A leucine on a helix face, flanked by a methionine and an arginine, sits at the centre of this site on a co-chaperone DjlA N-terminal domain-containing protein from Myxococcota. The binder is a 119-residue nanobody, numbered sequentially like the target rather than by an antibody scheme. All structures, and all verdicts on whether a mutation helps, harms or preserves binding, come from computation rather than experiment.

Target sequence: MSGYDTEALTEGQLGALIEIMFLAAFADGEFSAQEQDNFREVVSRLGDSRLTSDVLSGLMLRAAVQLEREGRSARLAAARTELQDLDARRIALALAADVAGADGIESREREQLKETARALEISDAELARLVGQA

Starting nanobody: EVQLVESGGGLVQPGGSLRLSCAASGRDFSKFAFGWFRQAPGQEREFVALIYGSQDNTDYSDSAKGRFTISRDNAKNTVYLQMNSLKPEDTGVYFCAAFYNDEDFKFYWGQGTQVTVSS

Co-folded model of the target and the binder:
Amino acid sequence: MSGYDTEALTEGQLGALIEIMFLAAFADGEFSAQEQDNFREVVSRLGDSRLTSDVLSGLMLRAAVQLEREGRSARLAAARTELQDLDARRIALALAADVAGADGIESREREQLKETARALEISDAELARLVGQA
Amino acid sequence: EVQLVESGGGLVQPGGSLRLSCAASGRDFSKFAFGWFRQAPGQEREFVALIYGSQDNTDYSDSAKGRFTISRDNAKNTVYLQMNSLKPEDTGVYFCAAFYNDEDFKFYWGQGTQVTVSS
Repeated sequence: MSGYDTEALTEGQLGALIEIMFLAAFADGEFSAQEQDNFREVVSRLGDSRLTSDVLSGLMLRAAVQLEREGRSARLAAARTELQDLDARRIALALAADVAGADGIESREREQLKETARALEISDAELARLVGQA
Repeated sequence: EVQLVESGGGLVQPGGSLRLSCAASGRDFSKFAFGWFRQAPGQEREFVALIYGSQDNTDYSDSAKGRFTISRDNAKNTVYLQMNSLKPEDTGVYFCAAFYNDEDFKFYWGQGTQVTVSS
């Protein structure tokens, strides 16, 4: 799924999308080189004018702060609360999968995506269909 | 490589003021988002203030709103935290942090500066 239209989302929902993408990849205090490339590509594809370099830097710093303070589970729950619409949650999960590049067998990134899907109330089967494995 | 050095901490009485500085070295200072965080003894590190964007957008924790002001001076590559109406609860080590997403998506942390609010 590419070319998502995010213009209808509120600023809060857009921030929740960015946080979900961040949480899917940010492990051990940094992104891998591949995840950095994926993240840049996903943001470029969104083309949302609100996601300037400066705004994105602020959203990512805030996400990292909140992760450190509250933990992954609490931040996923907060994002779920912001993303009330199922279609928005499906977009968030698909974007997270693109950033993580989870296409291998039993990777840590794939297990984190399953946790994300559960927090967003999306089944494992739907996750597989969204990332093109169904 | 980004290096952050905090200064300006010290001992102050309740109701007093301090201004913390964070000197940043490296390139592209104006493209970084910066934050201040603090850690009290036996506590987890907590968010205090964030500054980002070309128009210096800011955000504050509930405990900092109305008392603390984050700002920056691009000519001096320095971020400030003006802390007014200090309370004993503000005691802790204050850390400067930076994030720059154009190269390595990495957080840079300073060494911290001690703030003690005590009568």

That leucine, target Leu61, meets binder Leu50, Phe99 and Phe107. The nanobody's CDR2 lies along target Asp54 to Arg62, CDR3 reaches across Met60 to Phe39 and Arg40, and the framework covers Val65. Each variant is compared with the parent sequence, the best design up to that point.

The first variant, p.Gly35Tyr/p.Tyr52Ala/p.Phe99Leu, is predicted to bind far worse. In the parent, CDR1 Gly35 grazes target Leu61, CDR2 Tyr52 covers Val55 and Gly58, and CDR3 Phe99 rests on Ser57, Met60 and Leu61. Crowding at 35 or the loss of either ring could be responsible, but the variant has no reliable pose to distinguish these.

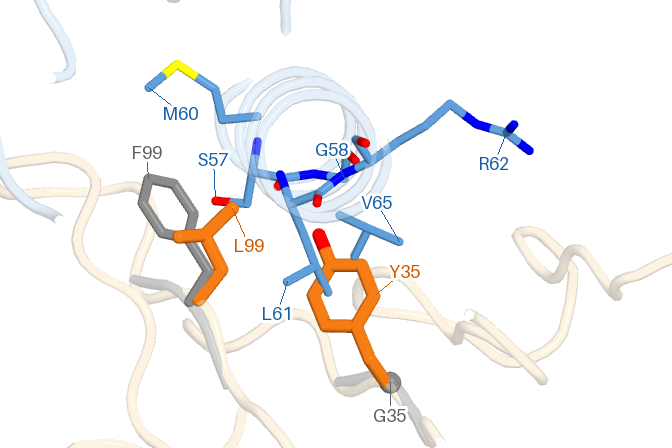
Mutations p.Gly35Tyr/p.Phe99Leu overlaid on the parent pose near target Met60, Leu61 and Val65, with old side chains gray, new ones orange and target residues blue. In every panel, a dashed line is a polar contact in that particular model; a bond that most other predictions lack is treated as absent in the text.

With p.Phe105Met in CDR3, predicted affinity is about unchanged. Methionine keeps the ring's contacts with target Phe31, Gln36 and Arg40 but misses Phe39 and Met60, and hydrogen bonds from binder Asp102 and Asp104 disappear. A flexible hydrophobic chain seems an adequate substitute, but the parent keeps phenylalanine.

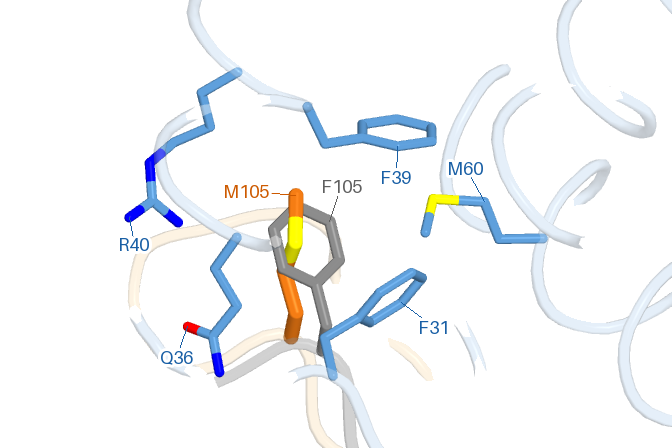
Mutation p.Phe105Met beside target Phe31, Gln36, Phe39, Arg40 and Met60.

Predicted binding is weaker for p.Asp59Asn/p.Asn101Met/p.Phe107Asp. The replaced residues supply, respectively, a salt bridge to target Arg62, a hydrogen bond to Ser57, and packing against Phe26, Met60, Leu61 and Ala64. A carboxylate on that last, nonpolar patch is plausibly costly, though the pose is uncertain and no mutation is isolated.

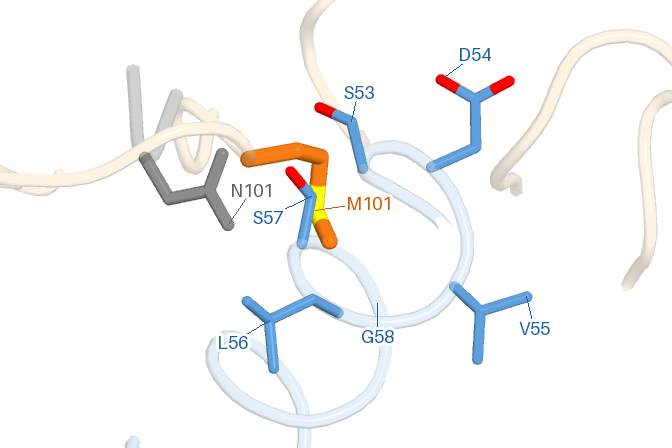
Mutation p.Asn101Met overlaid on the parent pose beside target Ser53 to Gly58.

Predicted affinity decreases with p.Ala33Leu/p.Phe99Leu/p.Asp104Tyr. In the parent, CDR1 Ala33 fits against target Ser57, Phe99 lies beside it, and CDR3 Asp104 makes a backbone hydrogen bond with Gln36. The variant cannot be placed with confidence, so the cause stays open.

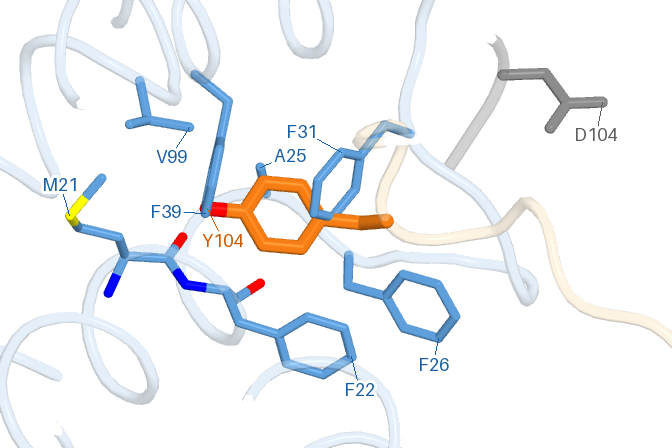
Mutation p.Asp104Tyr overlaid on the parent pose near target Phe22, Phe26, Phe31 and Phe39.

The CDR2 mutation p.Asn57Arg is predicted to bind better. Asparagine has no stable contact, and arginine only brushes target Val55. Binder Phe37 gains Leu61, while Asp102 loses its hydrogen bond to Ser53. These shifts hardly explain the gain, although added positive charge may suit an acidic target. Arg57 is carried forward.

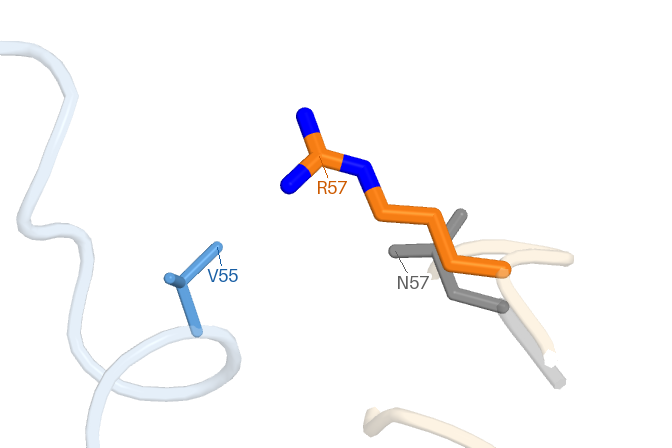
Mutation p.Asn57Arg near target Val55.

Predicted affinity increases with p.Gly35Thr. Where glycine barely reaches target Leu61, threonine packs against it, probably filling a small gap. Binder Glu44 also meets Arg69, while Phe37 leaves Leu61 and Arg45 loses a salt bridge to Glu68. Thr35 joins the parent sequence.

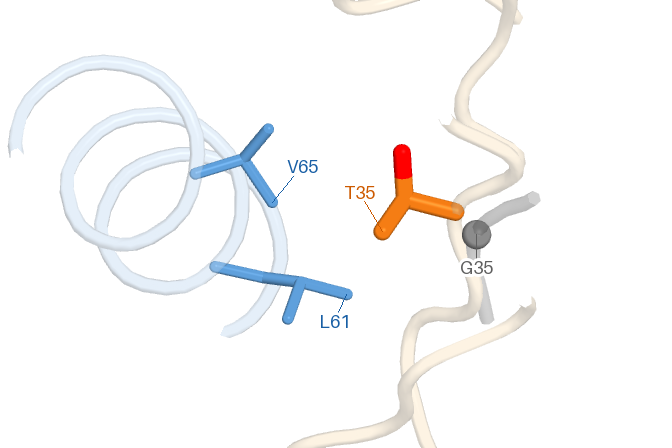
Mutation p.Gly35Thr beside target Leu61 and Val65.

For p.Phe99Ser, predicted binding is weaker. Serine still touches target Leu61 but gives up Ser57 and Met60, and binder Leu50 also loses Leu61. A small polar side chain apparently leaves this hydrophobic centre underfilled.

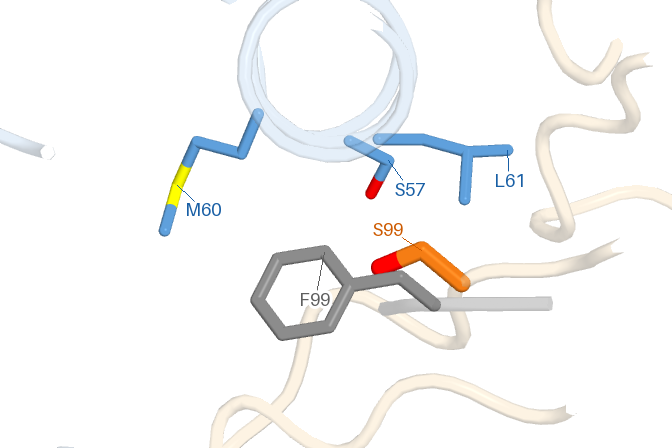
Mutation p.Phe99Ser facing target Ser57, Met60 and Leu61.

The CDR3 variant p.Asn101Arg is predicted to bind much worse. Asparagine hydrogen-bonds to target Ser53 and Ser57 in the current parent, whereas arginine merely skims those serines and Asp54. Binder Ser54 also loses its hydrogen bond to target Asp54. The long, charged chain seems to sacrifice polar contacts without finding useful packing.

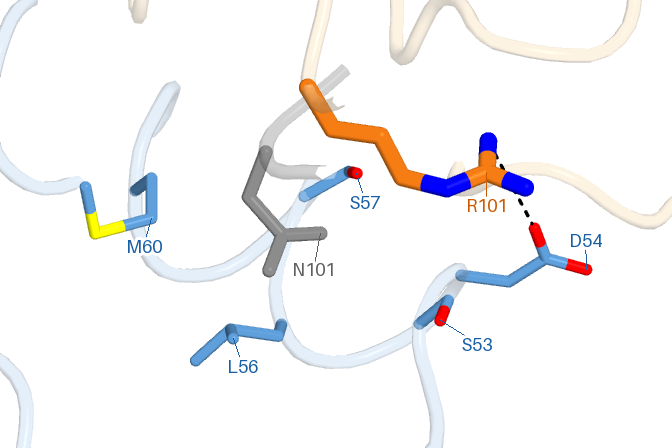
Mutation p.Asn101Arg near target Ser53, Asp54, Leu56, Ser57 and Met60.

At the same position, p.Asn101Trp makes predicted binding stronger. Tryptophan gives up the side-chain hydrogen bonds but packs against target Phe39, Arg40, Val43, Ser53, Leu56 and Met60, with backbone hydrogen bonds to Arg40 and Ser57. Set beside arginine, this suggests that length alone is insufficient and that a broad, largely nonpolar ring suits this pocket between helices. Trp101 is retained.

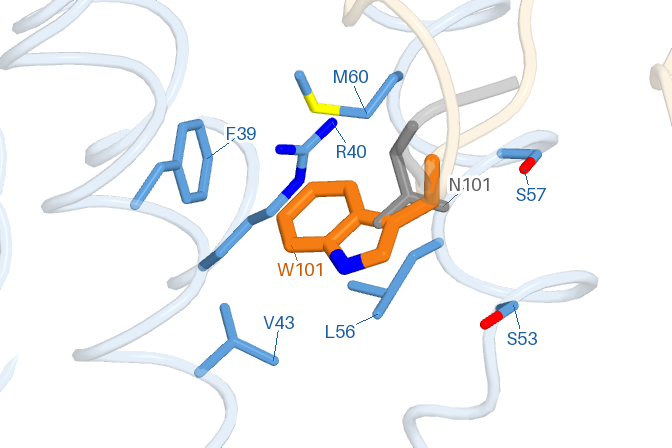
Mutation p.Asn101Trp among target Phe39, Arg40, Val43, Leu56 and Met60.

With p.Tyr52Phe, predicted affinity holds steady. Both rings lie on target Asp54 and Gly58. Phenylalanine adds Val55, and binder Asp59 forms a salt bridge with Arg62. The hydroxyl appears dispensable, but the parent stays as it is.

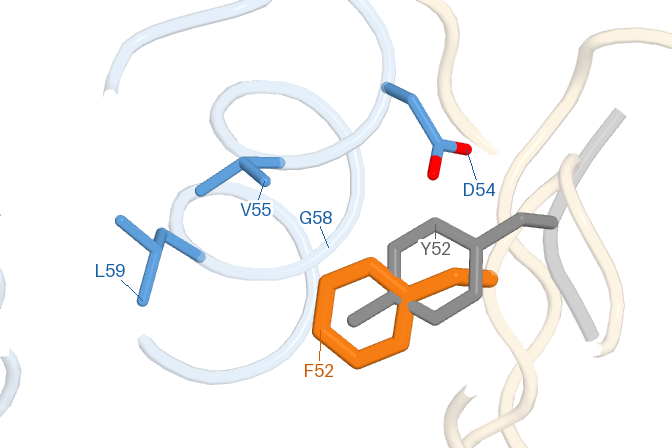
Mutation p.Tyr52Phe over target Asp54, Val55, Gly58 and Leu59.

The CDR2 variant p.Ser54Asn is predicted to bind about as well as its parent. Serine's hydrogen bond to target Asp54 gives way to a glancing contact, while binder Gln55 moves against that aspartate, perhaps compensating. The parent keeps serine.

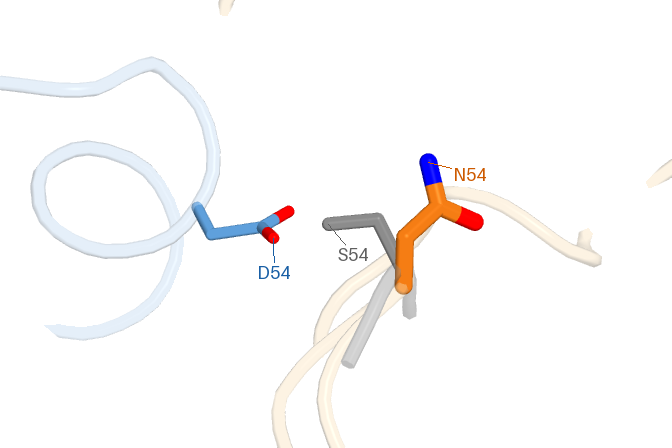
Mutation p.Ser54Asn beside target Asp54.

Predicted affinity increases for p.Tyr52Phe/p.Ser54Asn/p.Asp104Pro. Phe52 leaves target Asp54 and covers Val55, Gly58 and Leu59, while Asn54 packs on Asp54 in place of serine's hydrogen bond. Pro104, like the aspartate it replaces, has little contact with the target. Binder Ala33 gains Leu61, Thr35 gains Val65, and Lys31 makes a backbone hydrogen bond with Ser57. In exchange, Glu44 leaves Arg69, Phe47 leaves Arg62, and Trp101 loses its backbone bond to Arg40.

The two CDR2 mutations are each neutral alone, so proline may help by stiffening CDR3. It is never tested by itself, however, and the gain could depend on the combination. All three mutations enter the parent sequence.

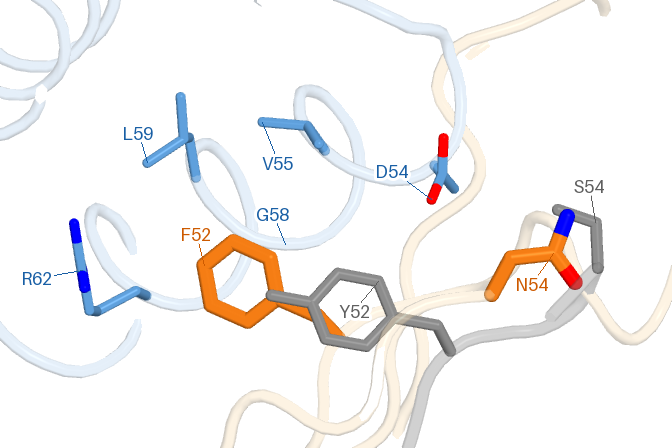
Mutations p.Tyr52Phe/p.Ser54Asn along target Asp54, Val55, Gly58, Leu59 and Arg62.

Predicted binding is essentially unchanged by p.Asn54Arg. Arginine packs against target Asp54 as asparagine does, without forming a salt bridge. This edge position appears tolerant of different polar residues, and Asn54 stays.

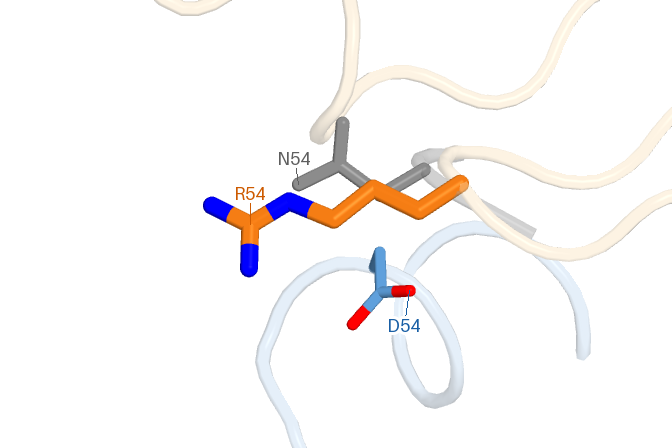
Mutation p.Asn54Arg beside target Asp54.

With p.Phe34Lys in CDR1, predicted affinity decreases sharply. Phenylalanine only grazes target Leu61, and lysine makes no lasting contact. This position usually points into a nanobody's core, so a charge here may distort CDR1. Consistent with that, binder Lys31 loses Ser57 and Ala33 loses Leu61. Binder Phe47 also leaves Arg69, and Glu44 comes close to the like-charged Glu68. A new salt bridge from binder Arg57 to Glu11 and a backbone bond from Gly53 to Asp54 do not make up the loss.

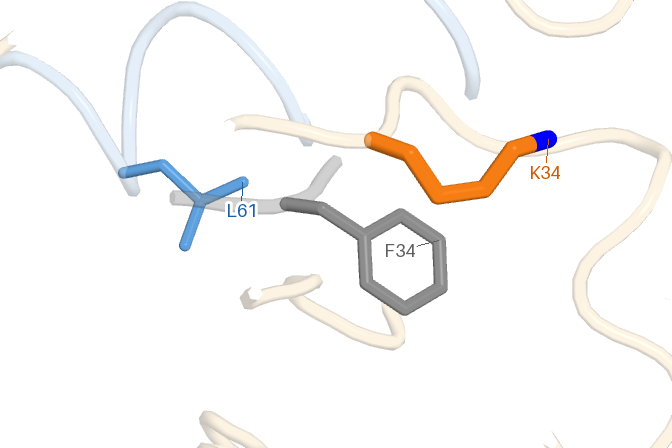
Mutation p.Phe34Lys near target Leu61.

The CDR2 variant p.Leu50Gly is predicted to bind worse. Leucine packs against target Leu61 and Arg62, glycine reaches neither, and binder Phe52 loses Leu59. Removing the side chain probably opens a cavity beside the central leucine.

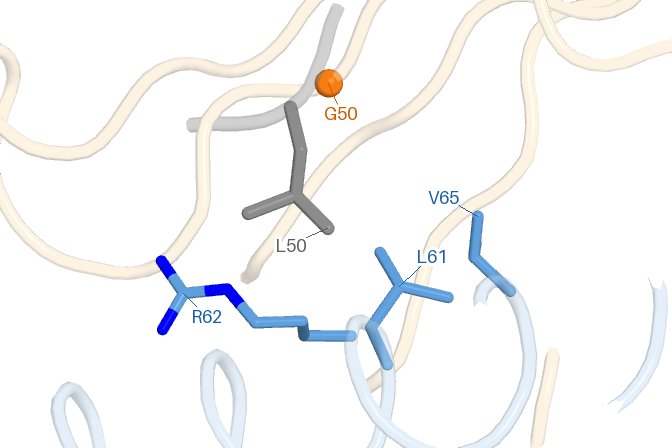
Mutation p.Leu50Gly facing target Leu61, Arg62 and Val65.

The best design overall is p.Gly35Thr/p.Tyr52Phe/p.Ser54Asn/p.Asn57Arg/p.Asn101Trp/p.Asp104Pro. Its interface is confidently modelled, and it is predicted to bind far better than the starting nanobody.

Final nanobody: EVQLVESGGGLVQPGGSLRLSCAASGRDFSKFAFTWFRQAPGQEREFVALIFGNQDRTDYSDSAKGRFTISRDNAKNTVYLQMNSLKPEDTGVYFCAAFYWDEPFKFYWGQGTQVTVSS

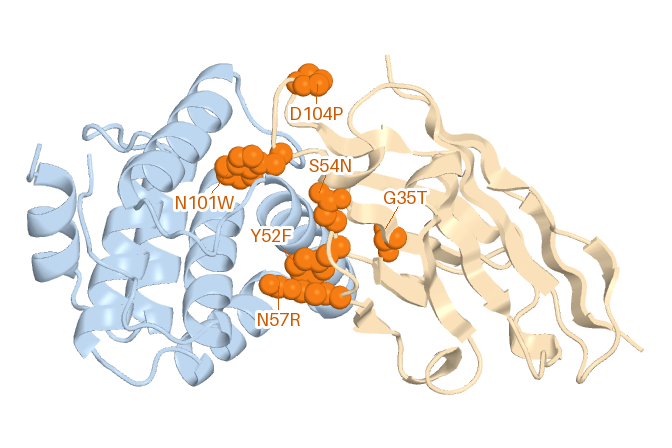
The final complex, with the target pale blue, the binder pale orange and side chains that differ from the start shown as orange spheres.

The predictions favor close, mostly nonpolar packing around target Met60 and Leu61, with phenylalanine at binder position 99, leucine at 50 and a modest side chain such as threonine at 35. Tryptophan at 101 suits the pocket lined by target Phe39, Val43 and Leu56. Position 105 accepts phenylalanine or methionine, and 52 accepts phenylalanine or tyrosine over target Gly58. Binder Phe107 covers target Phe26 and Ala64, and framework Phe37 and Phe47 cover Val65, although none is tested alone. At the edges, position 54 tolerates several polar residues, arginine is favored at 57, and proline at 104 is supported only in combination. The changes to avoid are shrinking the side chains at 50 or 99, putting arginine at 101, and replacing Phe34 with a charged residue such as lysine.